# Substitutions in a minibinder against a flatworm SCP domain

The target was an SCP domain-containing protein from Platyhelminthes, possibly a single domain of a longer chain. Its site was a largely hydrophobic surface of helices and strands, bordered by loops and charged residues.

Target sequence: MPDLIWDINLAAKAQAWANRCPNGHDPDEARLTPPYKWVGQNWAVDADVAKAVRGWFDEYKNYDYQSNYCRAGMCGHYTQMVWATTTHLGCGVAACKYRGFDVANLVCNYGPGGNYEGKRPY

The starting binder had 72 residues and three helices, the first lying along this surface.

Starting sequence: MSERERRYYRRLMQSLVLIFLMLLEKGAIDEEAFDRFIEEYREEILEVYGSEEEFERQNEEVLRRYGERFRV

The predicted pose of the binder on its target:
Amino acid sequence: MPDLIWDINLAAKAQAWANRCPNGHDPDEARLTPPYKWVGQNWAVDADVAKAVRGWFDEYKNYDYQSNYCRAGMCGHYTQMVWATTTHLGCGVAACKYRGFDVANLVCNYGPGGNYEGKRPY
Amino acid sequence: MSERERRYYRRLMQSLVLIFLMLLEKGAIDEEAFDRFIEEYREEILEVYGSEEEFERQNEEVLRRYGERFRV
Repeated sequence: MPDLIWDINLAAKAQAWANRCPNGHDPDEARLTPPYKWVGQNWAVDADVAKAVRGWFDEYKNYDYQSNYCRAGMCGHYTQMVWATTTHLGCGVAACKYRGFDVANLVCNYGPGGNYEGKRPY
Repeated sequence: MSERERRYYRRLMQSLVLIFLMLLEKGAIDEEAFDRFIEEYREEILEVYGSEEEFERQNEEVLRRYGERFRV
């Protein structure tokens, strides 16, 4: 499993989406980034962006490899972070307002994307 | 922790390190945020990597490539 490499083109699209202060993912086709046929995405908003990243990380505690099952909440941020065939990552962060509160909007694009239905990340 | 679990914990950490590095560079977090994370997960880091020094060593290439990210 090769080391992850930062991709400035994935990052540029992630930053562009984050700058819109969205309440979710952009459409799959909007984040397509050559040469990747599929781009995966992790997205979060939080007043404390380090807490958001930690939340993605902590999903490993709920993921069961043997059954490929998430015991609680969701595990999809974690499984994309560890996806064995993903080689590149690029993220963006924007200062946003959500219901009057200052928050960070964090977007990370992964190429080639993971999280194929029914497949284990490794 | 199994060898498989150690391998994907290392990948998980690479993803986190890259994200935190971008956040630090943009001023969205400070070094204390990263230090707090490392302290909270110190036991797992020591179990997986053997030492904090080995953790830093294994992430060294990731950090170097991030610093050179605009090169062709």

All structures and binding effects described here were predicted by computation, and none was measured at the bench. Each design was made from the best binder up to that point, the working design.

## Design 1: p.Arg69Glu

Arg69, in the binder's third helix, rested against target Trp6 and Ile8. With glutamate there, predicted affinity was essentially unchanged, and the substitution was not kept. Glu69 retained only the Ile8 contact, suggesting that the arginine contributed little.

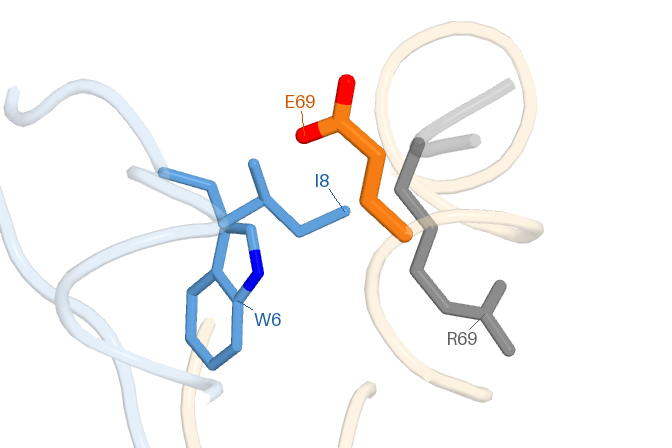
The p.Arg69Glu site, with the old binder overlaid on the new pose, the old side chain gray, the new one orange, and target Trp6 and Ile8 blue. These views use one predicted model apiece and draw its polar contacts as dashes; a bond that most other predictions lack is treated as absent in the text.

## Design 2: p.Arg11Leu

In the binder's first helix, Arg11 lay against target Met1, Leu4 and Val82 and hydrogen-bonded to the backbone of Pro2, Trp83 and Thr86. The leucine variant was a much poorer predicted binder and was dropped. Leu11 reached only target Val82. Its side chain cannot donate hydrogen bonds, so the binder probably lost an anchor to these loops.

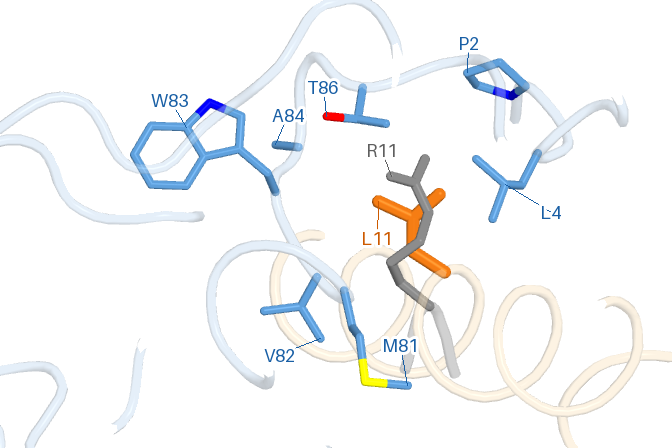
The p.Arg11Leu site beside target Pro2, Leu4, Val82, Trp83 and Thr86.

## Design 3: p.Met22Phe

Further along that helix, Met22 contacted target Trp6 and the strand residues Cys91, Gly92 and Val93. The predicted effect was neutral, so methionine stayed. Phe22 had the same partners, as though the patch had room for a ring but gained little from it.

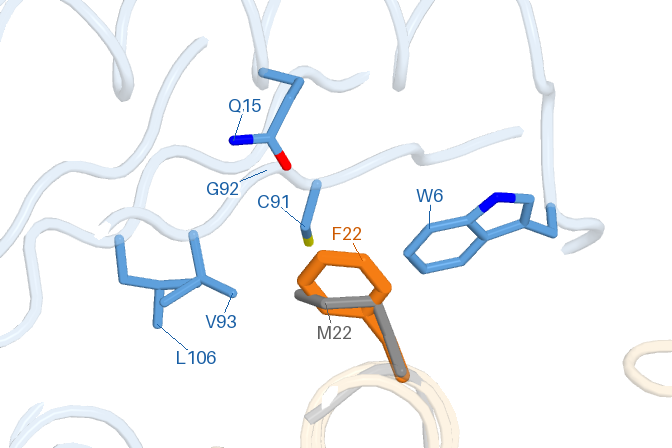
The p.Met22Phe site with target Trp6, Cys91, Gly92 and Val93.

## Design 4: p.Glu31Phe

Glu31, in the binder's second helix, made no consistent contact with the target. Predicted affinity hardly moved, and the working design stood. Phe31 found no lasting partner either, which probably explains the indifference.

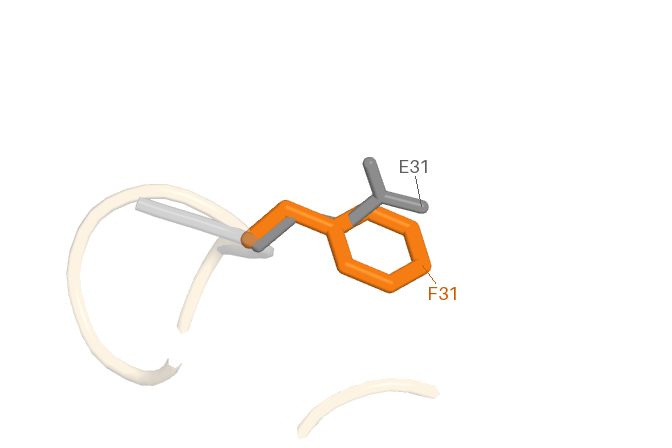
The p.Glu31Phe site, with no target residue near enough to draw.

## Design 5: p.Tyr41Lys

Also in the second helix, Tyr41 leaned on target Phe57 and hydrogen-bonded to Asp58 and Lys61. Predicted affinity increased, and this became the working design. Lys41 kept the Phe57 contact and formed a salt bridge with target Asp58, which apparently outweighed the nearby positive charge of target Lys61.

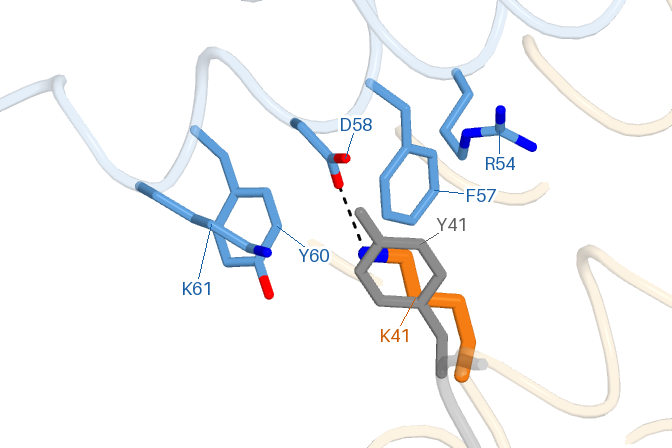
The p.Tyr41Lys site facing target Phe57, Asp58 and Lys61.

## Design 6: p.Gln14Lys, p.Leu18Tyr and p.Met22Leu

Along the binder's first helix, Gln14 hydrogen-bonded to target Asp3 and the Leu4 backbone, Leu18 touched target Leu4, Trp6 and Leu89, and Met22 covered target Trp6 and Cys91 through Val93. The predicted effect was strongly negative, and the set was discarded.

Lys14 made a salt bridge with target Asp3, but Tyr18 lost target Trp6, and Leu22 lost target Gly92 and Val93. Binder Ser15 also gave up its hydrogen bond to target Tyr110. Poorer hydrophobic packing is a plausible cause, though no single substitution can be blamed.

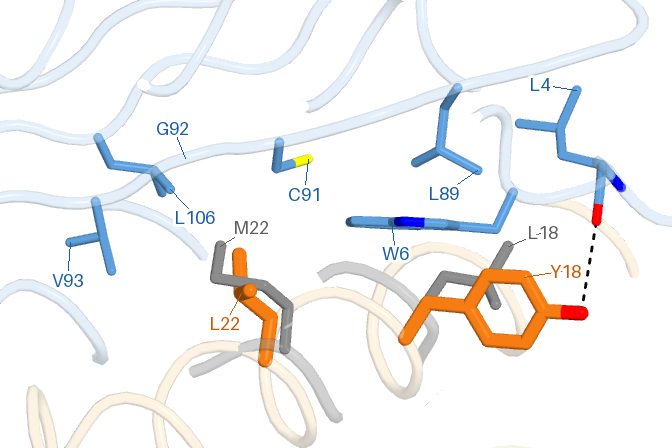
The p.Met22Leu and p.Leu18Tyr sites among target Leu4, Trp6, Leu89 and Cys91.

## Design 7: p.Arg11Pro, p.Leu12Met and p.Ile19Ser

Next to binder Arg11 and its backbone hydrogen bonds, Leu12 nestled among target Phe57, Tyr60, Tyr78, Met81 and Val82. Binder Ile19 met target Val53, Trp56, Leu106 and Cys108. Predicted affinity decreased sharply, and nothing was retained. The binder could not be placed reliably, leaving its new contacts unknown. Proline may have distorted the first helix while removing the arginine's bonds, and serine would be expected to fill a hydrophobic pocket poorly.

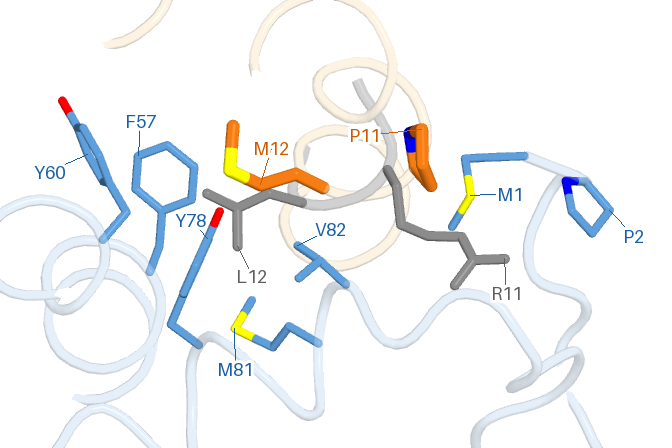
The p.Arg11Pro and p.Leu12Met sites with target Phe57, Tyr78, Met81 and Val82.

## Design 8: p.Arg11Leu, p.Leu12His and p.Lys41Met

Binder Arg11 bonded to the target's loops, Leu12 filled the neighbouring aromatic pocket, and Lys41 paired with target Asp58. Replacing them gave a far poorer predicted binder, which was set aside. Leu11 made only nonpolar contacts, His12 lacked the contact with target Tyr60, and Met41 touched target Arg54 and Phe57 without a salt bridge. Judging from design 2, p.Arg11Leu could have sufficed, although the others may have contributed.

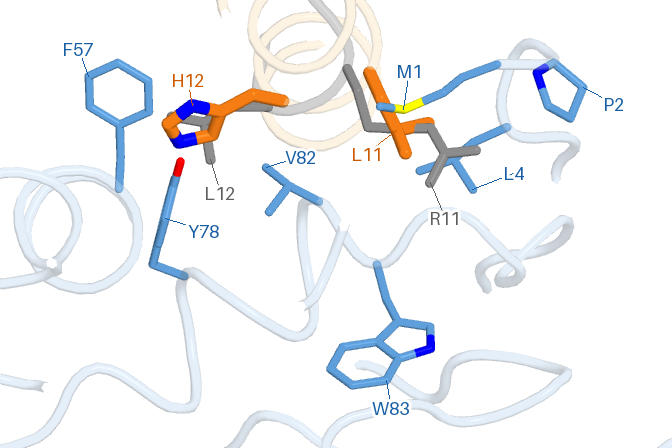
The p.Arg11Leu and p.Leu12His sites near target Met1, Leu4, Phe57 and Val82.

## Design 9: p.Tyr8Arg, p.Gln14His and p.Phe70Met

In the binder's first helix, Tyr8 touched target Met1 and Tyr122, and Gln14 bonded to target Asp3 and Leu4. In the third, Phe70 lay on target Ile8. This was a better predicted binder, and all three substitutions joined Lys41 in the working design.

Arg8 stayed against target Tyr122, His14 kept a hydrogen bond to target Asp3, and Met70 settled on target Trp6. Binder Arg11 gained contact with target Asp3 and a hydrogen bond to the Met81 backbone, while binder Ser15 and Leu18 lost contacts. A better-seated Arg11 may have helped, but the credit belongs to the combination.

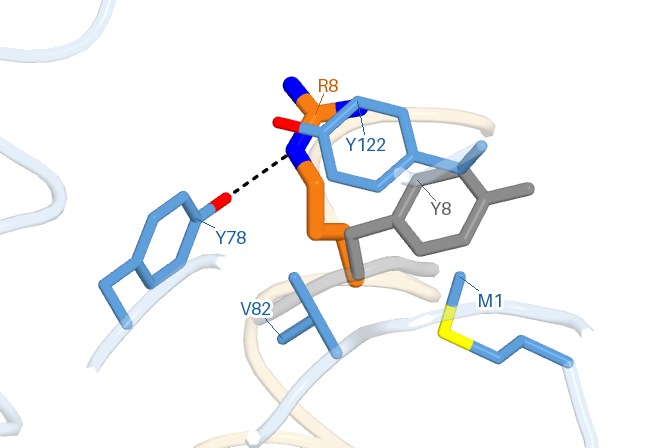
The p.Tyr8Arg site beside target Met1 and Tyr122.

## Design 10: p.Met22Phe

Binder Met22 still covered target Trp6 and Cys91 through Val93. Phenylalanine again left predicted affinity about level and was not adopted. The ring preserved those contacts, suggesting an even exchange, although binder Lys26 lost its hydrogen bond to target Gln15.

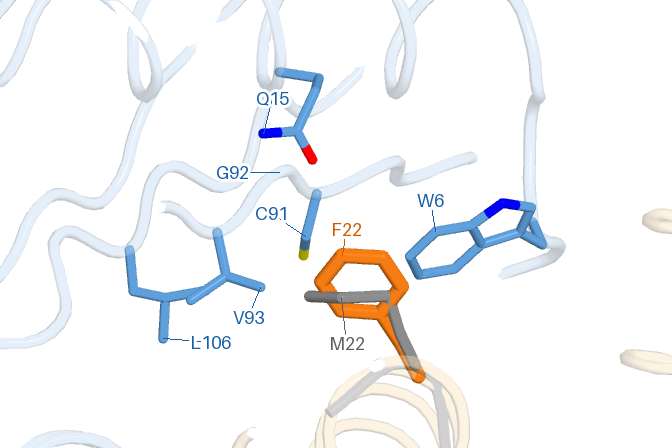
The p.Met22Phe site with target Trp6, Gln15, Cys91 and Val93.

## Design 11: p.Arg69Glu

Binder Arg69 now touched target Ile5 and Trp6 and hydrogen-bonded to the latter's backbone. The charge reversal had no appreciable predicted effect, so arginine remained. Glu69 touched both residues without that bond, implying that neither bond nor charge mattered much.

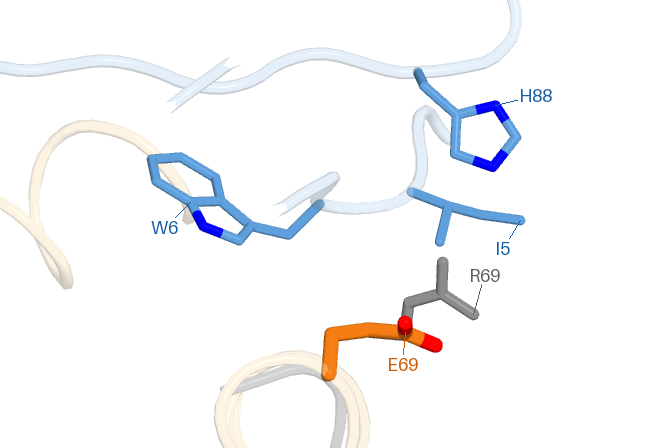
The p.Arg69Glu site near target Ile5, Trp6 and His88.

## Design 12: p.Tyr9Met

Tyr9, in the binder's first helix, lay against target Phe57 and Tyr60. Predicted affinity decreased greatly, and tyrosine was kept. Met9 reached the same partners, so the contacts do not readily explain the loss. A ring may fit these aromatic neighbours better than a flexible chain does.

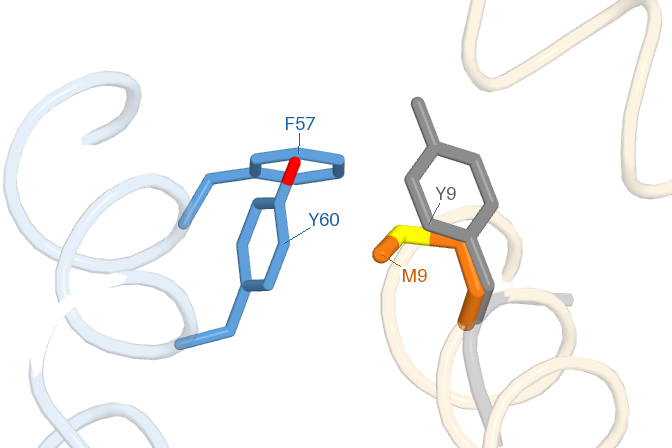
The p.Tyr9Met site against target Phe57 and Tyr60.

## Design 13: p.Leu18Asp, p.Leu23Phe and p.Arg69Glu

In the binder's first helix, Leu18 contacted target Trp6, and Leu23 met target Val49 and Val93. Binder Arg69 sat by target Ile5 and Trp6. The combination had a large negative predicted effect and was rejected.

Asp18 only grazed the target, Phe23 added contacts with target Val53 and Leu106, and Glu69 had no stable partner. Since p.Arg69Glu alone was neutral, suspicion falls on a carboxylate in the hydrophobic surroundings of position 18, though crowding by Phe23 remains possible.

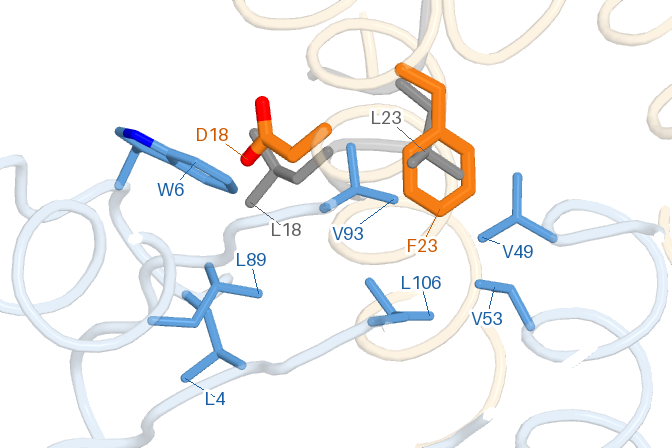
The p.Leu23Phe and p.Leu18Asp sites among target Trp6, Val49, Leu89 and Val93.

## Design 14: p.Arg7Glu, p.Leu16Ser and p.Met22Phe

Along the binder's first helix, Arg7 brushed target Met1, Leu16 rested on target Val53 and Phe57, and Met22 occupied the patch by target Trp6. The result was a comparable predicted binder and was not carried forward. Glu7 and Ser16 made only glancing contact, while Phe22 kept methionine's partners. Leucine at position 16 seemed dispensable, at least in this combination.

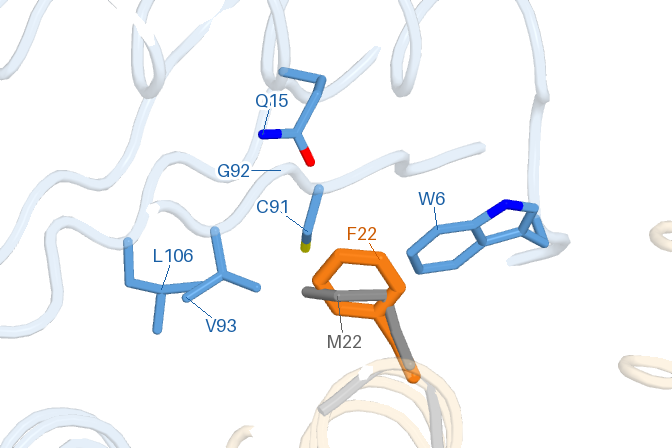
The p.Met22Phe site over target Trp6, Cys91, Gly92 and Val93.

## Design 15: p.Leu16Tyr, p.Leu18Phe and p.Glu44Met

Binder Leu16 touched target Val53 and Phe57, binder Leu18 touched target Trp6, and Glu44 in the binder's second helix hydrogen-bonded to target Tyr60. A steep decrease in predicted affinity followed, and the working design stood.

Tyr16 kept its partners, Phe18 spread onto target Leu4, Ile5 and Leu89, and Met44 lay on target Phe57 and Tyr60 without the hydrogen bond. The larger rings may have shifted the first helix, since binder Tyr9 lost target Phe57 and binder Arg11 lost its bond to target Met81.

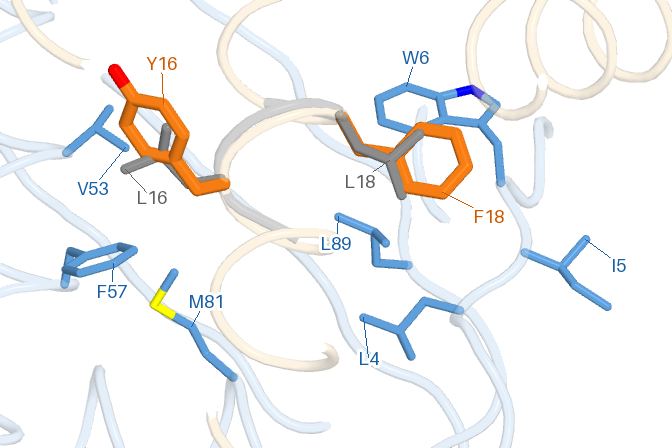
The p.Leu18Phe and p.Leu16Tyr sites with target Trp6, Val53, Phe57 and Leu89.

## Design 16: p.Glu31Phe

Binder Glu31 still had no regular partner on the target. The predicted effect was once more negligible, and glutamate stayed. Phe31 likewise made no persistent contact, consistent with a position outside the interface.

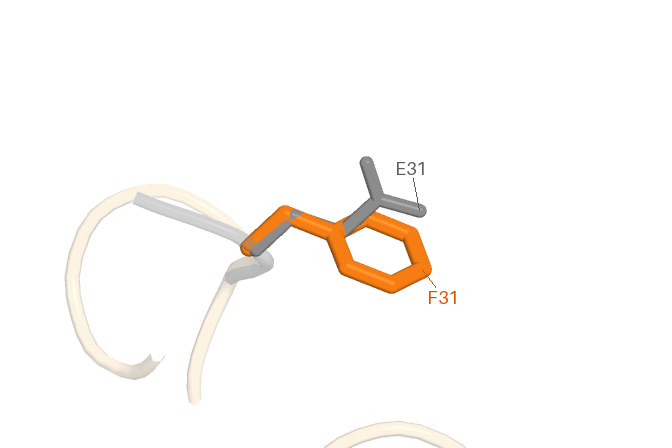
The p.Glu31Phe site, too far from the target for any of its residues to appear.

## Design 17: p.Phe20Met, p.Glu44Arg and p.Tyr66Pro

These substitutions spanned the binder's three helices. Phe20 contacted target Ala50 and Val53, Glu44 bonded to target Tyr60, and Tyr66 leaned on target Trp6. The variant was a much poorer predicted binder and was dropped. Met20 kept only target Val53, Arg44 scarcely reached target Tyr60, and Pro66 made no dependable contact. Proline may also have disrupted the third helix, but the causes cannot be separated.

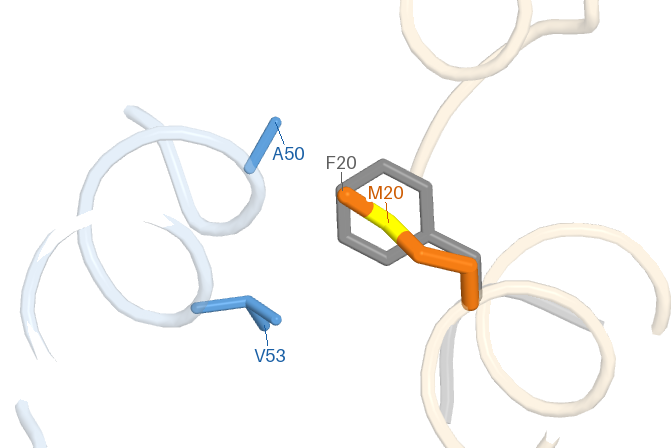
The p.Phe20Met site beside target Ala50 and Val53.

## The resulting binder

Design 9 was the best overall, carrying p.Tyr8Arg, p.Gln14His, p.Tyr41Lys and p.Phe70Met. It was a better predicted binder than the starting sequence, with a confidently modelled interface.

Final sequence: MSERERRRYRRLMHSLVLIFLMLLEKGAIDEEAFDRFIEEKREEILEVYGSEEEFERQNEEVLRRYGERMRV

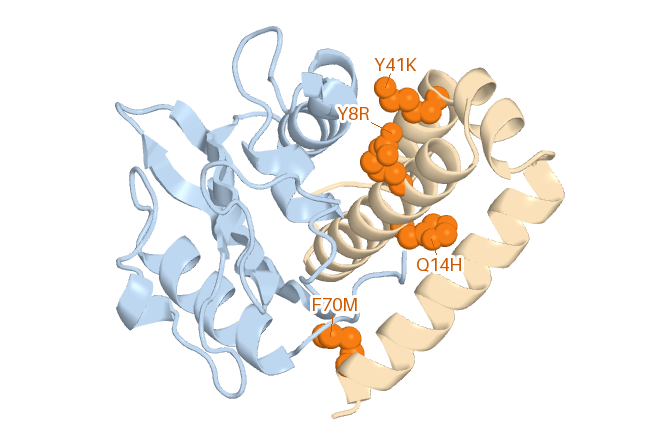
The final complex, with the target pale blue, the binder pale orange, and side chains that differ from the start as orange spheres.

## What this target wants from a binder

The predictions favored a first helix combining a polar anchor with close hydrophobic packing. Single substitutions gave the clearest support to arginine at binder position 11, bonding to the target's backbone, and tyrosine at 9, against target Phe57 and Tyr60. Binder Leu12, Leu18, Ile19, Phe20 and Leu23 formed the nonpolar face, although they were changed only in combinations. Position 22 accepted methionine or phenylalanine.

At the binder's edge, the predictions favored lysine at 41, opposite target Asp58, and Arg8, His14 and Met70 as a group. Changes at 31 and 69 alone made little difference. They argued against losing binder Arg11 or Tyr9 and, less certainly, against helical prolines, charged or aromatic residues at 18, and giving up the hydrogen bond from binder Glu44 to target Tyr60.